# Fitting a nanobody to a HigA antidote protein

The surface this nanobody covers combines hydrophobic side chains with acidic ones, on helices and neighboring loops. It belongs to the target, a HigA-family addiction module antidote protein from Lactobacillaceae.

Target sequence: MAKIPLPTIGEILQEEFMIPLSISPVALSKETTISLEQIDHILHNKLIINADISQQLGQVFHVSDNYFLKLQKDINNRKW

Starting nanobody: EVQLVESGGGVVQPGGSLRLSCAASGFTISKYYMYWYRQAAGIERELIASIYSRGSIYYVKSVKGRFTISRDNSENTMYLQMNSLRAEDTGLYYCATYELLWESAVVRVHWGQGTLVTVSS

Predicted starting complex, target first:
């Protein structure tokens, strides 16, 4: 399935942001308007992060509003 | 400078075993996600196993139950124990990691050179 090794956006969100801060998917859904189903889809790379989701994640994790959009773009551009 | 060096590849018969090593330098493997990929002739590289910084482990279905990923933090080395090898496991095996450049929101991926595994009668 994966063609070239890249961390997925879901792997980065979970392991670099959520786990170090002890934020579960349930807790993240409660802190945002992002549903638990949407969070699960992001973590399993079934949902592309849009500007609204990126803004809300940025507020929770204290990074810029477009941080996750930029990260997603970088990851997607490295697929080789 | 980050470097990954695979070793342990070779020629084995079907049903045999091999243990691959991925020696890391320039970073501490216990703090990073580490991956094993393989590439058969004419096919793109495929993920086969990964181990997270906290020790959580993932395997693709085709190797689950036959391959075991592990690491020795004191030797800064990751391993892949491959049992019950099949002809379709033949390929070049790579280890990899990534580095998140926090301020720029950019990922840098590091690859080893690969170690060849040939499963044939």
């Amino acid at each position: 399935m994966a063609k070239i090794p890249l961390p997925t956006i879901g792997e980065i969100l979970q392991e670099e942001f959520m786990i170090p801060l002890s934020i579960s998917p349930v807790a993240l859904s409660k802190e945002t308007t992002i549903s638990l189903e949407q969070i699960d889809h992001i973590l399993h790379n079934k949902l592309i992060i849009n500007a609204d989701i990126s803004q809300q994640l940025g507020q929770v994790f204290h990074v810029s509003d477009n941080y996750f959009l930029k990260l997603q773009k970088d990851i997607n551009n490295r697929k080789w | 400078e980050v470097q990954l060096v695979e070793s342990g590849g070779g020629v084995v018969q079907p049903g045999g075993s091999l243990r691959l090593s991925c020696a890391a330098s320039g970073f501490t493997i216990s703090k990073y996600y580490m991956y094993w990929y393989r590439q058969a002739a004419g096919i793109e590289r495929e993920l086969i196993a990964s181990i997270y910084s906290r020790g959580s482990i993932y395997y693709v279905k085709s190797v689950k139950g036959r391959f075991t990923i592990s690491r020795d933090n004191s030797e800064n080395t990751m391993y892949l124990q491959m049992n019950s090898l099949r002809a379709e496991d033949t390929g070049l095996y790579y280890c990899a990691t990534y580095e998140l450049l926090w301020e720029s929101a950019v990922v840098r991926v590091h690859w080893g050179q690969g170690t060849l595994v040939t499963v044939s009668s």

Every structure and binding effect described here is computed, not measured. Numbering runs sequentially along each chain, without an antibody scheme. Each candidate alters the working design, the best so far, and is compared with it. All changes are in the nanobody, whose binding loops are CDR1, CDR2 and CDR3.

## 1. A105V

Q: What does A105V, a small enlargement in CDR3, do?

A: It is predicted to be severely damaging. Ala105 nestles against the target's Tyr67, Lys70 and Leu71, whereas the valine variant cannot be placed reliably. A branched side chain may not fit there.

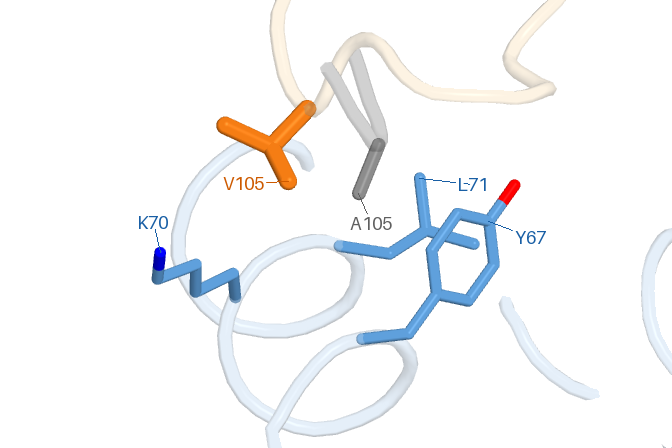
A105V is shown with the old side chain gray, the new one orange, and target Tyr67, Lys70 and Leu71 blue. Each close-up shows one of several predicted models, with close polar atoms joined by dashes; the text follows the consensus of the predictions, so the two can differ.

## 2. W102I and V107E

Q: How do W102I and V107E fare together in CDR3?

A: The pair is predicted to be highly damaging. Trp102 lies against target Phe17, Val107 meets target Pro7 and Ile75, and both form backbone hydrogen bonds. No dependable complex emerges afterward. Either losing the ring or adding charge beside nonpolar groups could be responsible.

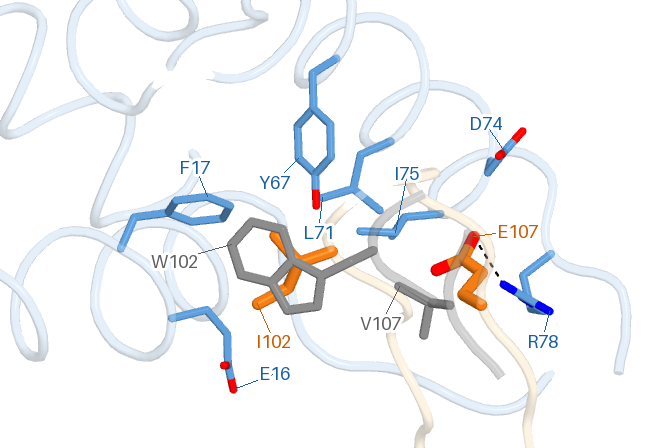
W102I and V107E appear with target Phe17, Tyr67, Asp74, Ile75 and Arg78.

## 3. L100N

Q: What happens when L100N makes a CDR3 side chain polar?

A: This is predicted to be very damaging. Leu100 contacts target Glu16, Phe17 and Leu71; with asparagine, the binder's position is uncertain. An amide probably suits this largely oily patch poorly.

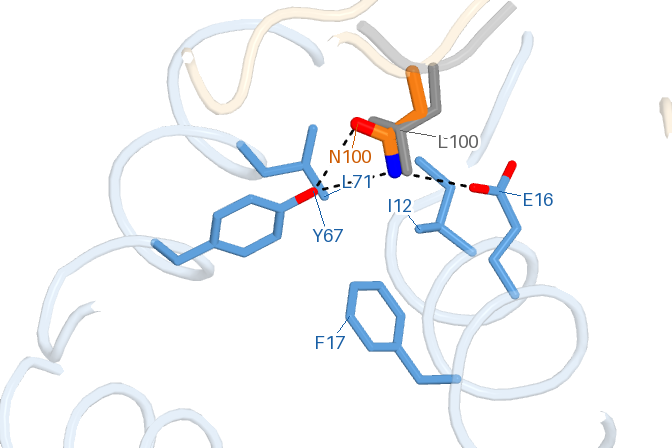
L100N is drawn beside target Glu16, Phe17 and Leu71.

## 4. Y33K and A105F

Q: What about Y33K in CDR1 with A105F in CDR3?

A: Together they are predicted to be damaging. Lysine replaces a tyrosine that hydrogen-bonds to target Glu11 and Glu15, while phenylalanine puts a ring where alanine had a methyl group. Without a trustworthy structure, their effects are hard to separate.

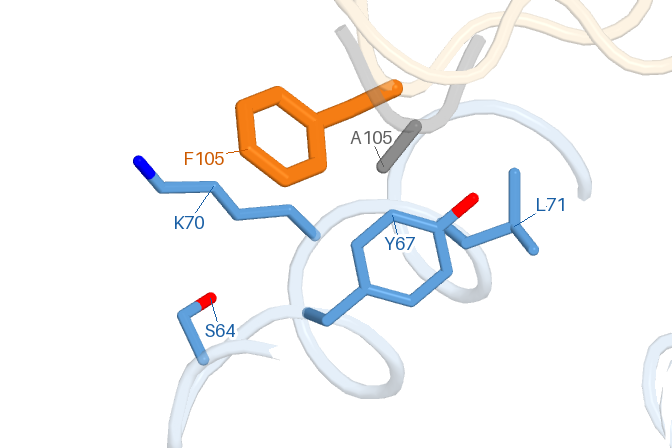
A105F is shown near target Ser64, Tyr67, Lys70 and Leu71.

## 5. A105L

Q: How does leucine, which branches farther out than valine, do in A105L?

A: It is predicted to be strongly damaging. No clear interface replaces alanine's contacts with target Tyr67, Lys70 and Leu71, suggesting that the difficulty goes beyond valine's shape.

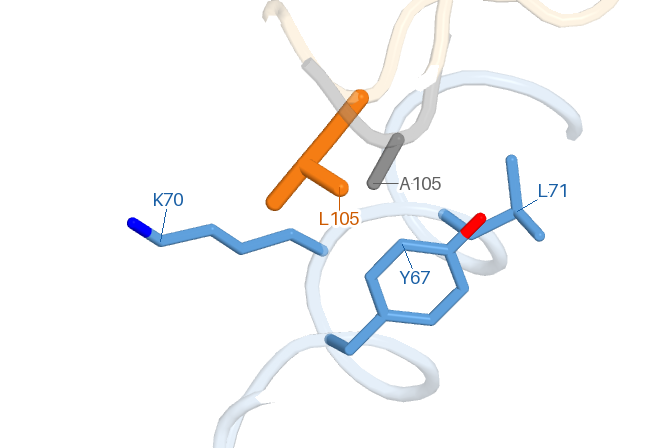
A105L appears beside target Tyr67, Lys70 and Leu71.

## 6. A105D

Q: What does a negative charge, A105D, do here?

A: Aspartate is also predicted to be severely damaging. Although alanine's neighbors include the target's positive Lys70, no convincing arrangement results. Extra size or a partly buried charge may outweigh any attraction.

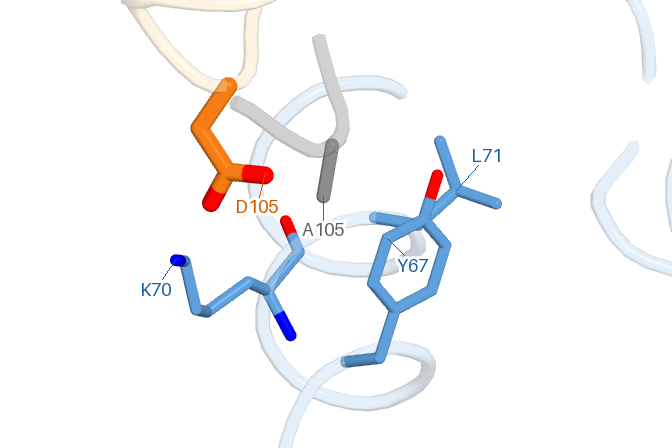
A105D is laid onto the earlier design's pose, with target Tyr67, Lys70 and Leu71.

## 7. A105F

Q: How does A105F behave alone?

A: By itself it is predicted to be highly damaging. The complex is again uncertain, consistent with crowding at alanine's site. Candidate 4 suffers less, hinting that Y33K offsets some of the harm.

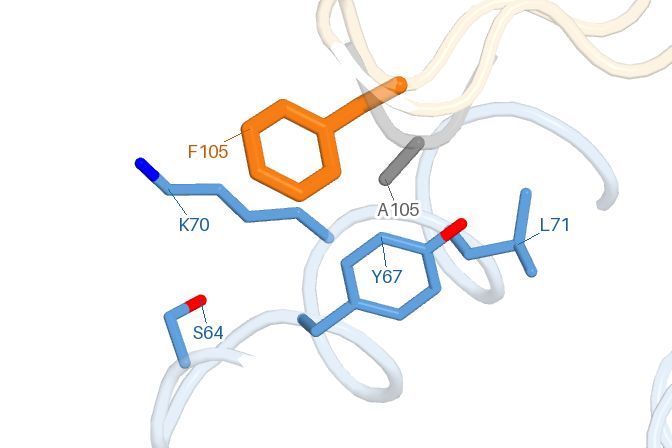
A105F is drawn with target Ser64, Tyr67, Lys70 and Leu71.

## 8. Y98L

Q: What follows from Y98L in CDR3?

A: The change is predicted to be very damaging. Tyr98 rests on target Pro7, Ile12 and Glu16 and hydrogen-bonds to that glutamate. Leucine has neither ring nor hydroxyl, which may explain why this variant finds no definite placement.

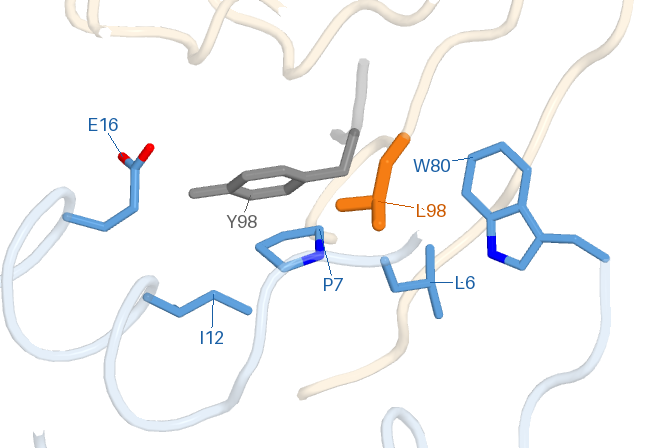
Y98L is shown among target Leu6, Pro7, Ile12 and Glu16.

## 9. V107H

Q: What is the effect of V107H in CDR3?

A: Histidine is predicted to be strongly damaging. Valine touches target Pro7 and Ile75, with backbone hydrogen bonds to Asp74 and Arg78. A larger, polar ring may disturb that fit, though the new structure is too uncertain to tell.

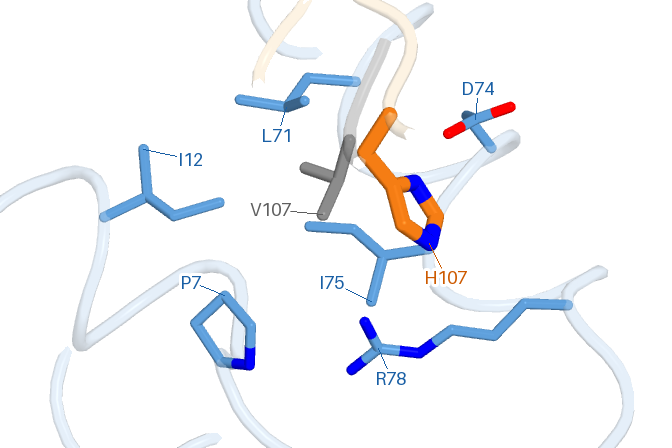
V107H appears with target Pro7, Asp74, Ile75 and Arg78.

## 10. W102F

Q: What happens when W102F puts a smaller aromatic group in CDR3?

A: It is predicted to be advantageous, and this candidate replaces the start as the working design. Phe102 keeps the contact with target Phe17 and the backbone hydrogen bond to Tyr67, and adds packing against Val63 and Tyr67. The smaller ring may settle in more closely.

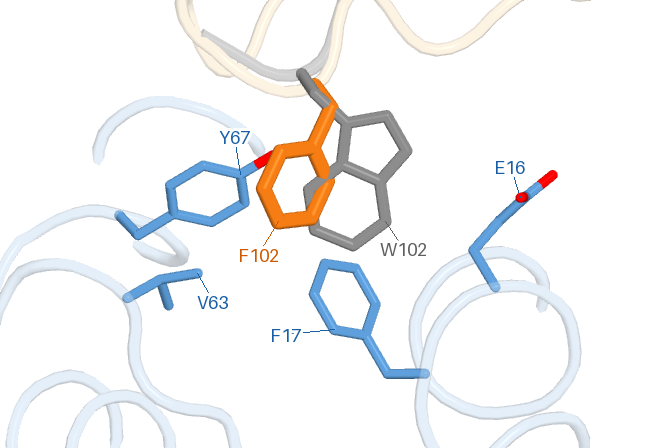
W102F is drawn beside target Phe17, Val63 and Tyr67.

## 11. S53K and V106S

Q: How do S53K in CDR2 and V106S in CDR3 fare?

A: The combination is predicted to be advantageous, and both carry forward. Ser53 has no lasting target contact, while Lys53 grazes Glu16. Ser106 touches target Asp74, as valine does. Charge attraction or a more polar neighbor for the aspartate could help, but neither change is tested alone.

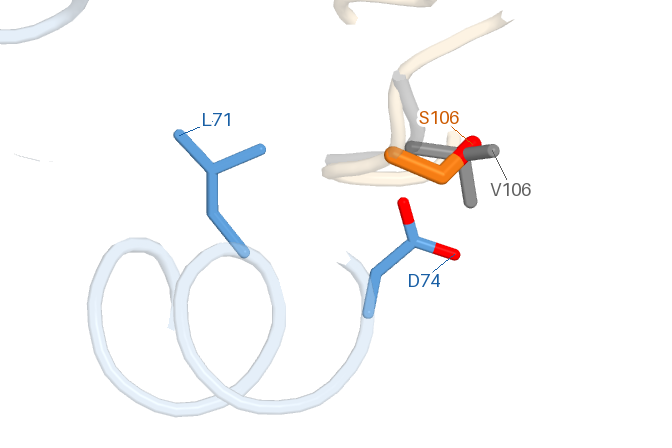
V106S is shown with target Leu71 and Asp74.

## 12. Y98G

Q: What if Y98G removes this CDR3 side chain entirely?

A: Removal is predicted to be damaging. Glycine only brushes target Pro7, losing Ile12 and the hydrogen bond to Glu16. Elsewhere, Leu100 leaves target Phe17, and Val109 and Trp111 leave target Leu6. New contacts from binder Tyr33, Leu47 and Arg54 apparently do not compensate.

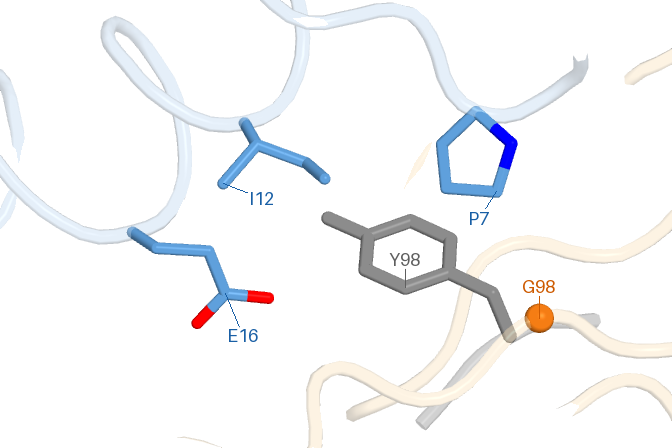
Y98G appears beside target Pro7, Ile12 and Glu16.

## 13. F102W

Q: What does restoring tryptophan, F102W, do now?

A: The reversal is predicted to be tolerated, with essentially no difference, so Phe102 stays. Packing against target Val63 and Tyr67 disappears, while the Phe17 contact and backbone hydrogen bond remain. These contacts do not explain why the choice matters in candidate 10 but not here.

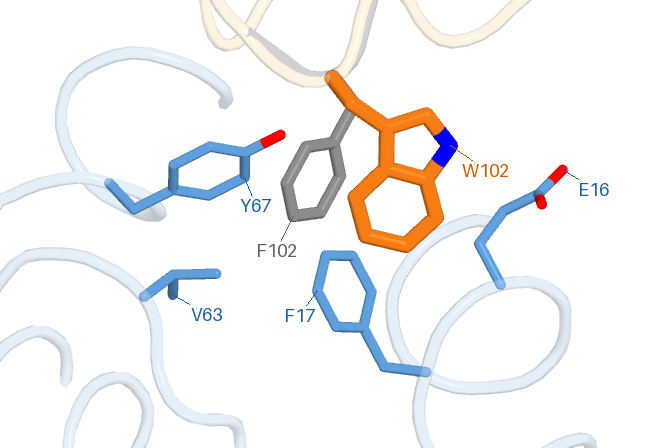
F102W is drawn with target Phe17, Val63 and Tyr67.

## 14. Y98L and V107Y

Q: What comes of pairing Y98L with V107Y in CDR3?

A: This pairing is predicted to be severely damaging. Leu98 keeps target Pro7 but loses Ile12 and the Glu16 hydrogen bond. Tyr107 lies against target Asp74, Ile75 and Arg78, giving up Pro7 and the backbone bond to Asp74. Binder Tyr35 also loses its bond to target Glu11. Given candidate 8, Y98L may account for much of the harm.

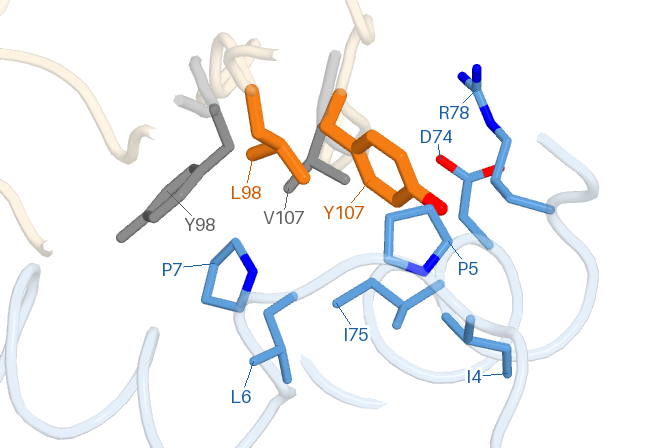
Y98L and V107Y are shown with target Pro7, Asp74, Ile75 and Arg78.

## 15. Y33V

Q: How does Y33V, which shrinks a CDR1 side chain, turn out?

A: It is predicted to be highly advantageous and joins the working design. Tyr33 touches target Glu15 and Glu16 and hydrogen-bonds to the Glu15 backbone; valine simply rests against Glu15. Meanwhile, Lys53 gains a backbone hydrogen bond to target Glu15 and Tyr98 reaches target Leu6, although Ala105 loses target Leu71. Removing the ring may let neighbors seat better, which would also fit the hint from Y33K.

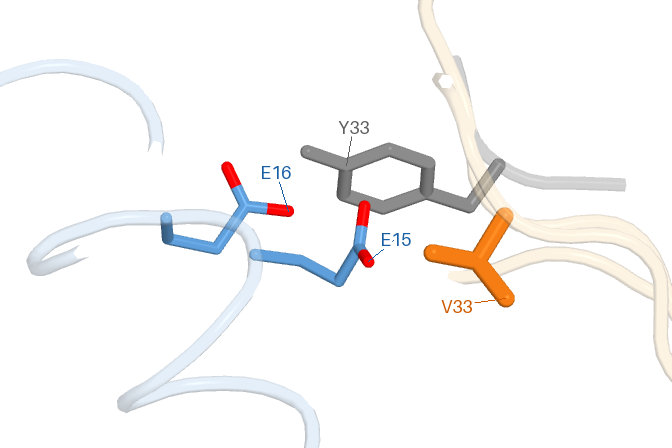
Y33V appears beside target Glu15 and Glu16.

## 16. Y52F

Q: What does removing a CDR2 hydroxyl through Y52F do?

A: It is predicted to be tolerated, leaving things about even, and Tyr52 stays. The hydrogen bond to target Glu11 goes, but the ring still meets Glu11 and Glu15, so that bond seems dispensable.

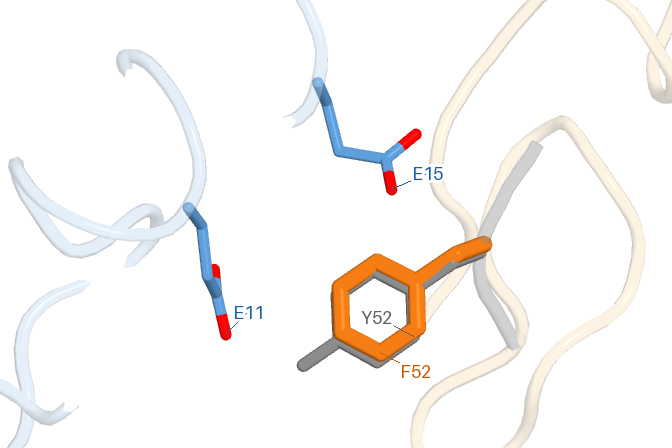
Y52F is drawn with target Glu11 and Glu15.

## What this target wants

The best design overall is candidate 15, carrying Y33V, S53K, W102F and V106S. It is predicted to bind far better than the start, through a confidently modelled interface.

Final sequence: EVQLVESGGGVVQPGGSLRLSCAASGFTISKYVMYWYRQAAGIERELIASIYKRGSIYYVKSVKGRFTISRDNSENTMYLQMNSLRAEDTGLYYCATYELLFESASVRVHWGQGTLVTVSS

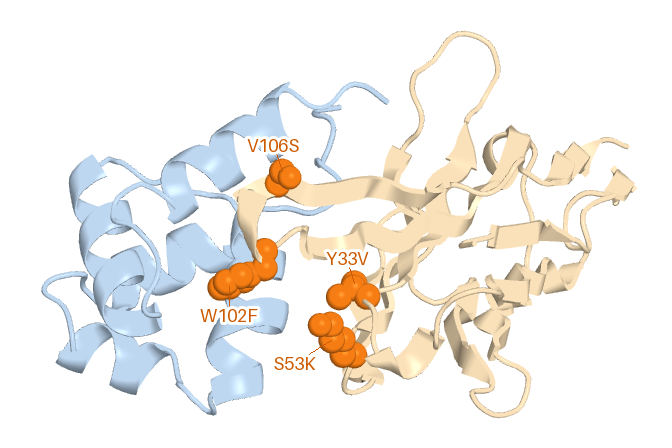
The final complex shows the target pale blue, the binder pale orange, and side chains differing from the start as orange spheres.

The predictions favor an interface carried by CDR3. Tyrosine at 98 suits target Pro7, Ile12 and Glu16 by combining packing with a hydrogen bond. Leucine at 100 and an aromatic ring at 102 cover the patch around target Phe17. Position 105 favors tiny alanine, and 107 favors compact, nonpolar valine with backbone bonds to target Asp74 and Arg78.

Near the target's acidic residues, the predictions favor valine at 33 and, as a pair, Lys53 and Ser106, with the lysine forming a salt bridge to target Glu16 in the final model. Either tyrosine or phenylalanine serves at 52. The changes to avoid, on these predictions, are enlarging Ala105, removing Tyr98's ring, and putting polar or charged groups at 100 or 107.